# Shaping a nanobody against a PPOX class oxidoreductase

The starting design is a nanobody that sits against a PPOX class F420-dependent oxidoreductase from Nitrososphaerota, using all three CDR loops and part of its framework.

Target sequence: MVMDSDSLAILEKYKYINLETYKKNGQAVQTPVWFMISDNTILVQTMNTTGKIKRIRNNQKIRIMPCGIRGEPKGEWIEGTAKLADDAKIQEIARLRVKKYGFKAKMLGMFMKKENLAGIIIQI

Starting nanobody: QVQLQESGGGLVQAGGSLRLSCAASGTIFSLVFFGWYRQAPGKEREFVAAISERGKTPYADSVKGRFTISRDNAKNTVYLQMNSLKPEDTAVYYCAVLMAPRGFSGAIEYWGQGTQVTVSS

Predicted starting complex, target first:
């Protein structure tokens, strides 16, 4: 399904989205994340050891909502699907993250081991 | 919110030393990184040094071996010892604090107002 360009433009104005992923028993877990938009997809960098990566491997259904850093709602939930990025895409996601978040992303990247990085590709 | 108070800048001759301090106050949560950045006239702000909550200390290549970052957690203060100063170190030096909640793949940053360091030949 082609994503509405107005929805993408609205999301791009926010620093955070609340990413809802699901445990095997169906329980929702919400985590605020940084995100970038490229090629009509929403991209997230995280660590491969986080629970959200395990949950996405088991269940690709997700929801997102623009939020504050602690998850404070700033819009409506949007349903979508998520898949994990390959190594080449992870490198692109890292570059886009620095482009959007600047010094903050560059600083955090200095403390993250490259082999522990993961990428999430979200289509809504 | 976090407030940052910088001190220790000034004028120094090439080869000299300065020690910058940055005291942080306010609400500090999850994963705190202290950093020093600098901006010379007409240039983009660049990373200088950082110290993590666990004591890791990355440095920019241009300052390695000359600058040392350290932290006093009891005082919420970070220091930048600058030795063997060169004219190209002339810049406004900014202290920054990065806070990242656990499980979160992002950060909030706070900046000081900056302190001028001028290195004359």
């Amino acid at each position: 399904m082609v994503m509405d360009s107005d929805s993408l433009a609205i999301l791009e104005k926010y620093k955070y989205i609340n990413l809802e992923t699901y445990k095997k028993n169906g329980q929702a877990v919400q985590t605020p994340v940084w995100f970038m938009i490229s090629d009509n997809t929403i991209l997230v960098q995280t660590m491969n050891t986080t629970g959200k990566i395990k949950r996405i491997r088991n269940n690709q259904k997700i929801r997102i909502m623009p939020c504050g850093i602690r998850g404070e709602p700033k819009g409506e939930w949007i349903e979508g699907t998520a898949k994990l990025a390959d190594d080449a895409k992870i490198q692109e996601i890292a570059r886009l993250r620095v482009k959007k978040y600047g010094f903050k992303a560059k600083m955090l990247g200095m403390f993250m081991k490259k082999e522990n990085l993961a990428g999430i590709i979200i289509q809504i | 919110q976090v407030q940052l108070q910088e001190s220790g800048g000034g004028l120094v001759q090439a080869g000299g030393s300065l020690r910058l301090s940055c005291a942080a106050s306010g609400t500090i949560f999850s994963l705190v990184f202290f950093g020093w950045y600098r901006q010379a006239p007409g240039k983009e702000r660049e990373f200088v040094a950082a110290i993590s909550e666990r004591g890791k200390t990355p440095y920019a290549d241009s300052v390695k071996g000359r600058f040392t970052i350290s932290r006093d957690n009891a005082k919420n203060t970070v220091y930048l010892q600058m030795n063997s100063l060169k004219p190209e170190d002339t810049a406004v030096y900014y202290c920054a604090v990065l806070m990242a909640p656990r499980g979160f793949s992002g950060a909030i940053e706070y900046w000081g107002q900056g302190t001028q360091v001028t290195v004359s030949s």

The binder's CDR1, CDR2 and framework cover a largely hydrophobic helical patch formed by target F103, M107, M110 and F111. CDR3 extends from there to target Y16, P32, V33 and W34, in and beside the strands. Numbering is sequential along each chain and follows no antibody scheme.

All structures and outcomes here are computed predictions, untested by experiment. Each design is compared with its parent, the best design up to that point.

## The helical patch and its surroundings

Does F33→I improve or worsen binding to the target? It is predicted to improve it. In CDR1, phenylalanine rests on target F111, whereas isoleucine reaches both M107 and F111, perhaps because its branched shape fits the helix better. CDR3 shifts too: binder F104 leaves target Y16 and P32 for M47 and M112, and its backbone hydrogen-bonds to target R97. Binder G103 loses its backbone bond to target K52. This design becomes the parent.

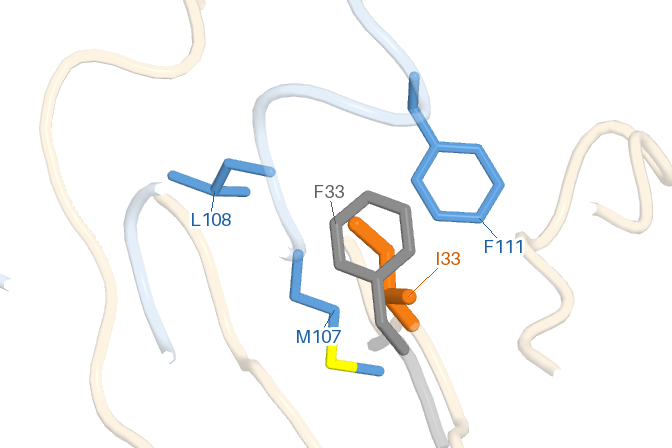
F33→I, with the old side chain in gray, the new one in orange, and target M107, L108 and F111 in blue. Dashes in these pictures mark polar contacts in a single prediction; the text follows the consensus of the predictions, so the two can differ.

Would A107→V with E109→Y compromise the binder's hold? Yes, the predicted hold is far weaker. In the parent, binder A107 lies against target W34 and L108 and bonds through its backbone to Y16, while binder E109 meets target F103 and K104. The variant has no reliable modelled position. Crowding by the larger side chains is plausible, but neither swap can be singled out.

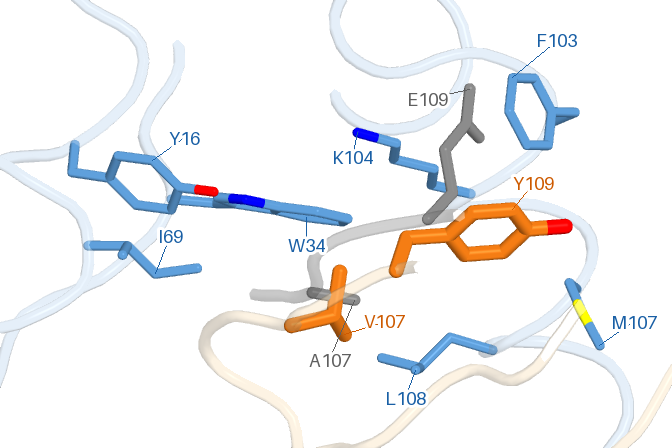
A107→V and E109→Y near target Y16, W34, F103, K104 and L108.

Is a design with G35→M, A107→L and E109→Y worth synthesizing for tighter binding? No, it is expected to bind far worse. Binder G35 only grazes target M107 in the parent, and all three swaps add bulk at the interface. The variant cannot be placed with confidence. As it repeats E109→Y and again enlarges binder A107, the cause remains unresolved.

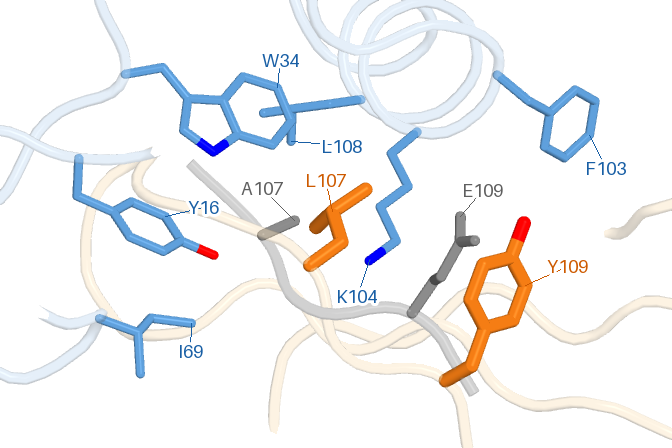
A107→L and E109→Y beside target Y16, W34, F103 and K104.

Does R54→G help or hurt binding? Neither; it looks neutral in the prediction. This CDR2 position makes no lasting target contact as arginine or glycine, which probably explains why the side chain is dispensable. The parent stays as it is.

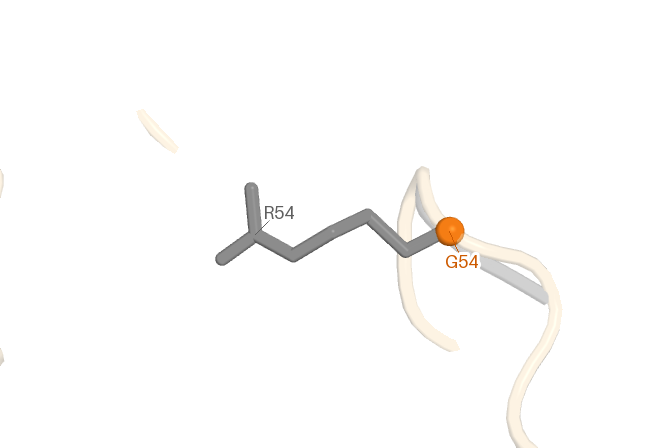
R54→G, with no target residue near enough to draw.

Would I33→P with L98→R loosen the binder's grip? Yes, a large loss is predicted, with no dependable bound arrangement. In the parent, binder I33 touches target M107 and F111, and binder L98 sits among target F103, K104, M107 and L108. Proline may distort CDR1, and arginine brings a positive charge to a greasy patch beside a lysine. Either could be responsible.

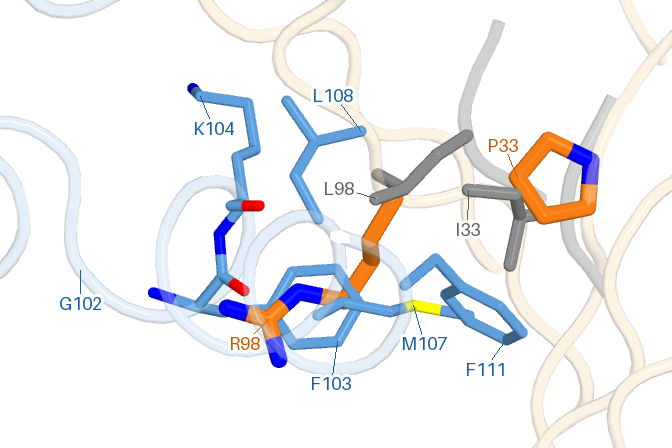
L98→R and I33→P laid onto the parent's pose, near target F103, K104, M107, L108 and F111.

## The middle of CDR3

Is L98→F with G106→L worth making for tighter binding? Yes, predicted binding improves. Binder G106 only brushes target W34, R97 and L108, but leucine settles against Y16, P32, V33 and W34, plausibly burying nonpolar surface. Binder F98 retains only target M107 from the old leucine's partners.

Nearby, binder A100 gains target L108, and binder R102 gains target T31 and a backbone hydrogen bond to T46. Binder A107 loses its bond to target Y16. This comparison cannot divide the credit, and both swaps carry forward.

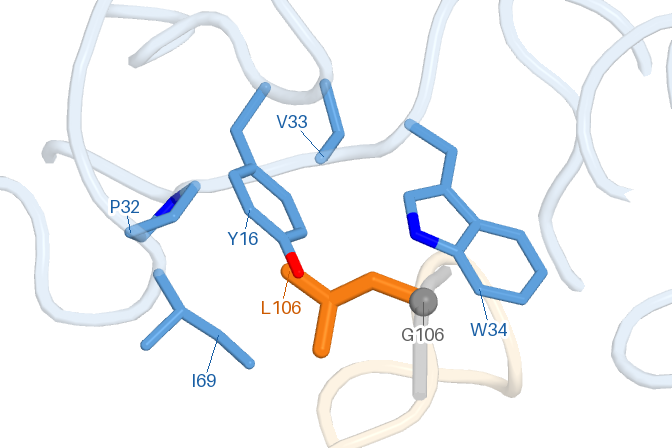
G106→L with target Y16, P32, V33, W34 and I69.

Does F98→M with S105→Y strengthen or weaken binding? It weakens predicted binding greatly. In the parent, binder F98 touches target M107, while binder S105 fits against target V33 and T46 and pairs backbone to backbone with W34. No convincing complex emerges for the variant. Tyrosine may be too large for the serine's place, though the methionine could also contribute.

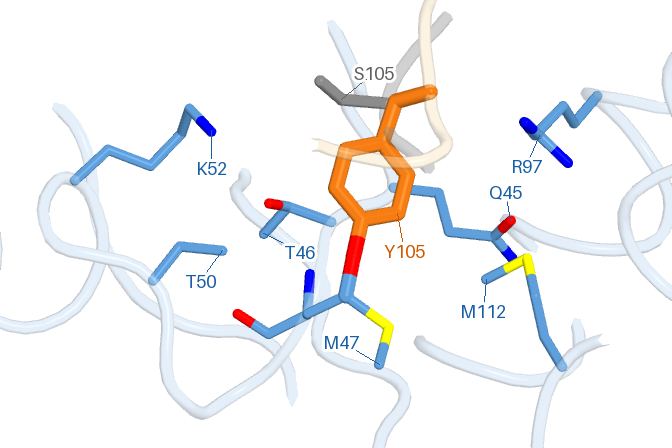
S105→Y among target Q45, T46, M47, K52 and R97.

Would F104→Y, S105→P and I108→G together compromise the hold? Yes, severely in the prediction, which leaves the binder's placement uncertain. The parent's F104 nestles among target M47, L108, F111 and M112, and its I108 touches target I69. Glycine removes that isoleucine's side chain, while proline removes a backbone NH where binder S105 pairs with target W34. This design alone cannot separate the effects.

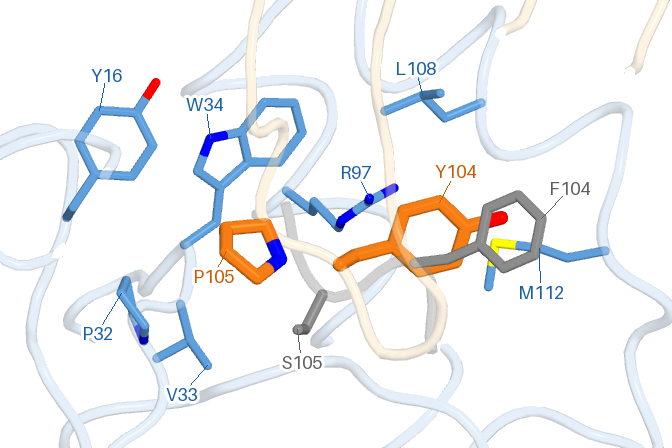
F104→Y and S105→P near target V33, W34, R97, L108 and M112.

Is F104→Y alone worth synthesizing for a tighter hold? Probably not; computed binding is about the same. Tyrosine keeps target M47, L108 and M112 and the backbone bond to R97, but loses F111. Binder R102 also loses its bond to target T46. The parent is retained, and the previous loss seems to need S105→P, I108→G or both.

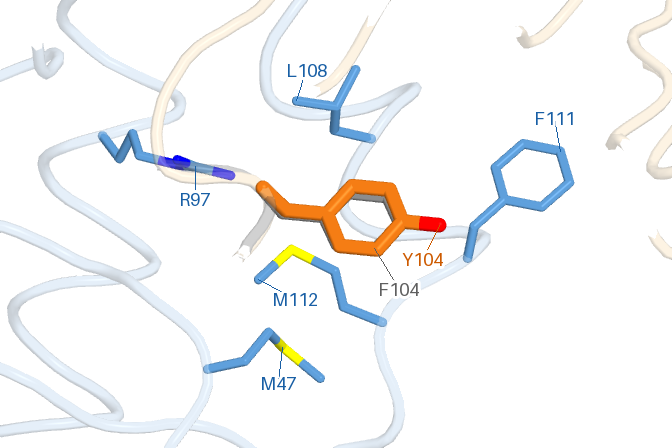
F104→Y with target M47, R97, L108, F111 and M112.

Does F104→K improve or worsen binding? It is predicted to worsen it greatly, leaving no trustworthy pose. The parent's ring lies among target methionine, leucine and phenylalanine side chains, with R97 close by. Since tyrosine is tolerated, the likely problem is trading an aromatic ring for a positive charge in these mostly nonpolar surroundings.

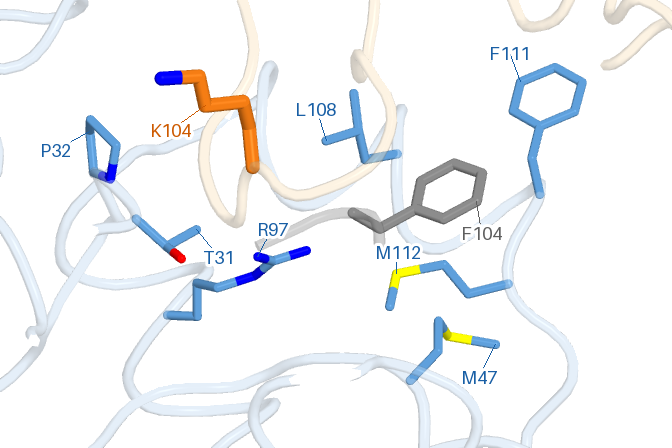
F104→K laid onto the parent's pose, among target M47, R97, L108, F111 and M112.

Would R102→H compromise the hold? Unlikely; it is expected to tighten. Histidine preserves arginine's contacts with target T31 and P32 and its backbone bonds to T46 and K52. What changes is binder S105, which gains hydrogen bonds to target T46 and K52. A shorter, mostly uncharged side chain may let the loop settle better near that lysine. H102 joins the parent.

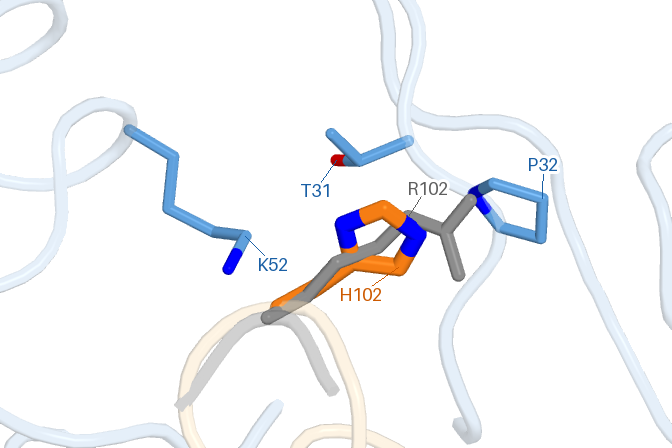
R102→H beside target T31, P32 and K52.

## The surface around target Y16 and W34

Is a design with I33→T, L106→E and Y110→F worth making for tighter binding? No, predicted binding is far worse, and its position on the target is unresolved. Threonine adds polarity where binder I33 meets target F111. Glutamate puts a charge where binder L106 covers target Y16, P32, V33 and W34. Phenylalanine lacks the hydroxyl of binder Y110, which hydrogen-bonds to target R70. Any of these could matter.

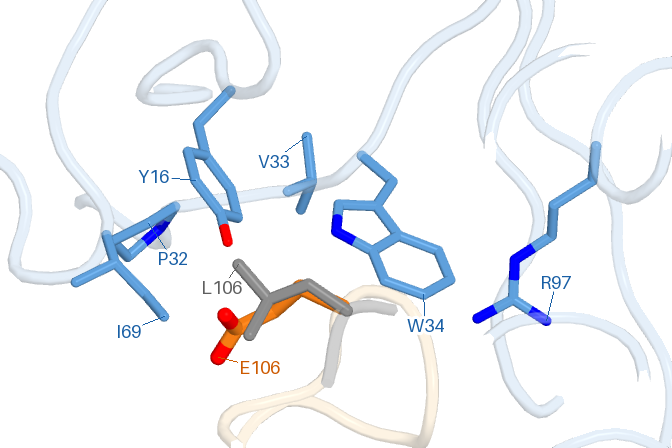
L106→E near target Y16, P32, V33 and W34.

Does L106→F with I108→L help or hurt binding? It hurts modelled binding badly. Binder F106 keeps the leucine's partners and adds target I69, which binder position 108 still touches. Target F103 loses binder F98 and W111 but gains binder F47, and binder F98 picks up target K104. This rearrangement may reflect strain, but the contacts do not clearly explain so large a loss.

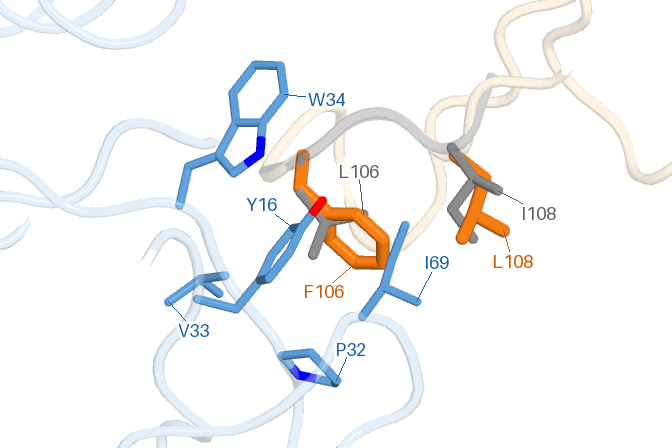
L106→F and I108→L with target Y16, P32, V33, W34 and I69.

Would L106→G loosen the grip? Yes, the predicted grip is much weaker. Glycine gives up the packing against target Y16, P32, V33 and W34, and merely skims W34, R97 and L108. Binder A100 loses target L108, binder F98 trades target F103 for K104, and binder A107 regains its bond to target Y16. This reversal isolates the leucine and suggests that covering this surface matters.

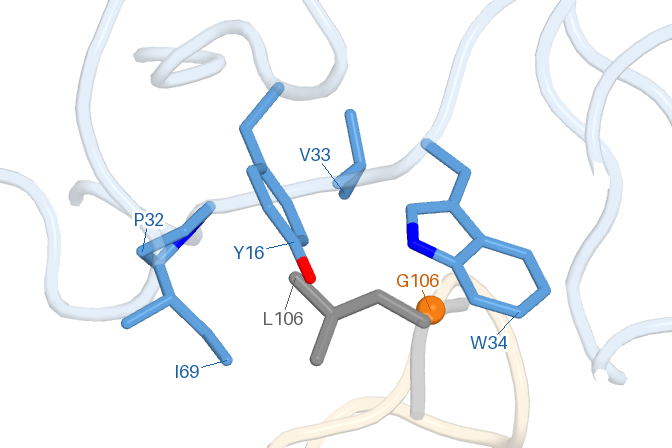
L106→G beside target Y16, P32, V33 and W34.

Is L106→I worth synthesizing for tighter binding? Probably not; predicted binding is essentially unchanged. Isoleucine covers the same target residues, so either similarly sized aliphatic side chain seems to serve. Binder S105 loses its hydrogen bonds to target T46 and K52 and rests against T46 instead. The parent keeps leucine.

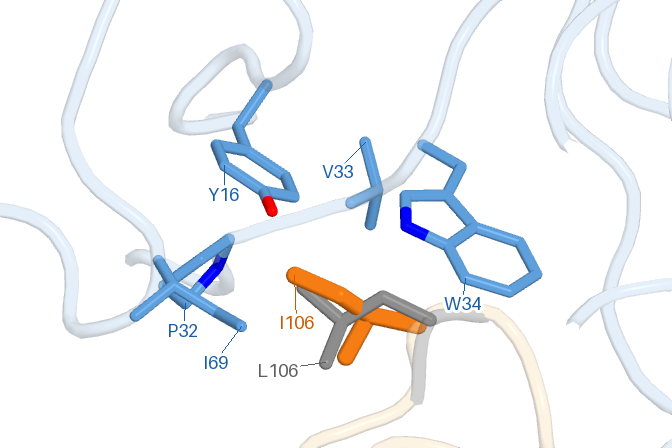
L106→I with target Y16, P32, V33 and W34.

## CDR2 and the flanks of CDR3

Do K56→R, P101→L and E109→V together improve or worsen binding? They improve predicted binding greatly. Binder R56, like the lysine, lies on target F111 and hydrogen-bonds to the backbone of M110. Binder position 101 has no persistent target contact before or after. Binder V109 still touches target K104 but gives up glutamate's salt bridge. These contacts do not explain the gain, and no single swap can claim it. All three carry forward.

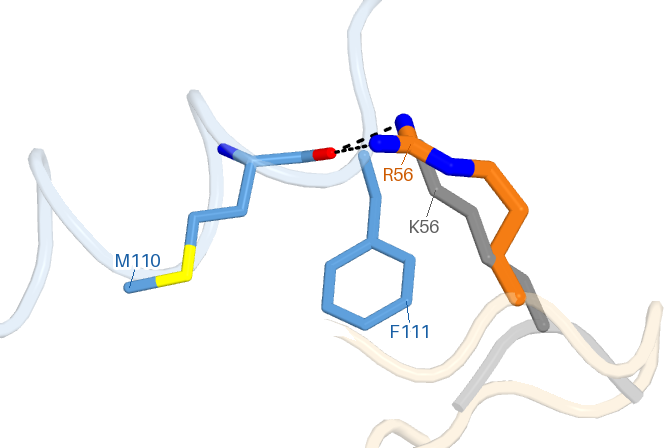
K56→R beside target M110 and F111.

Would S52→L with P58→N compromise the hold? Unlikely; it is expected to stay about the same. Binder L52 meets target F111 as serine does, while binder N58 keeps target M110 but loses F111. Binder R56 also loses its bond to the target M110 backbone. This edge appears tolerant, although opposing effects could cancel. Neither swap is kept.

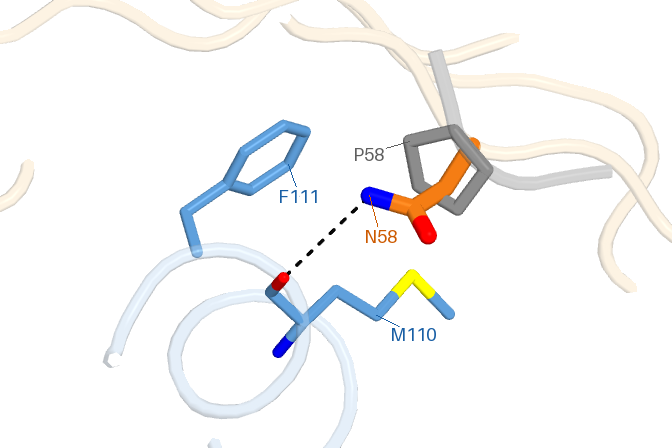
P58→N beside target M110 and F111.

## The whole interface

The best design carries F33→I, K56→R, L98→F, P101→L, R102→H, G106→L and E109→V. It is predicted to bind far better than the starting nanobody, with a confidently modelled interface.

Final sequence: QVQLQESGGGLVQAGGSLRLSCAASGTIFSLVIFGWYRQAPGKEREFVAAISERGRTPYADSVKGRFTISRDNAKNTVYLQMNSLKPEDTAVYYCAVFMALHGFSLAIVYWGQGTQVTVSS

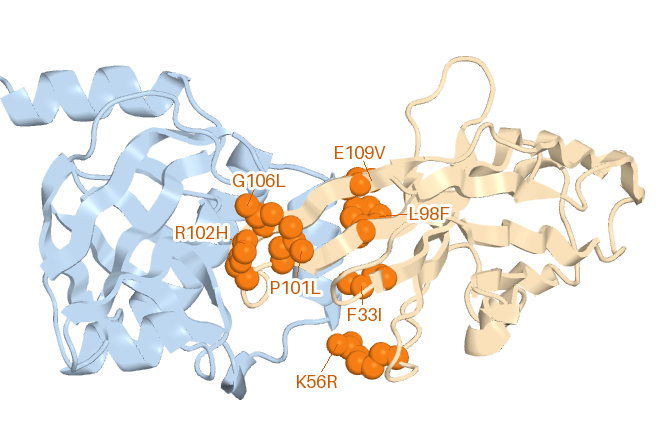
The final complex, with the target pale blue, the binder pale orange and side chains that differ from the start as orange spheres.

The predictions favor a binder that covers the target's helical patch with hydrophobic side chains. Binder I33 is preferred to phenylalanine against target M107 and F111, and binder Y37, F47, F98 and W111 extend that cover.

In CDR3, they favor an aromatic ring at binder 104, facing target M47, L108 and M112, and leucine or isoleucine at binder 106, facing target Y16, P32, V33 and W34. Between them, the binder's small S105 hydrogen-bonds to target W34, T46 and K52, and histidine is preferred to arginine at binder 102. Binder R56, L101 and V109 are supported only as a set.

The clearest things to avoid in the binder are lysine at 104 and glycine at 106. Designs with several swaps also caution, less specifically, against extra bulk at 105 to 107, charge at 98 or 106, and proline at 33 or 105.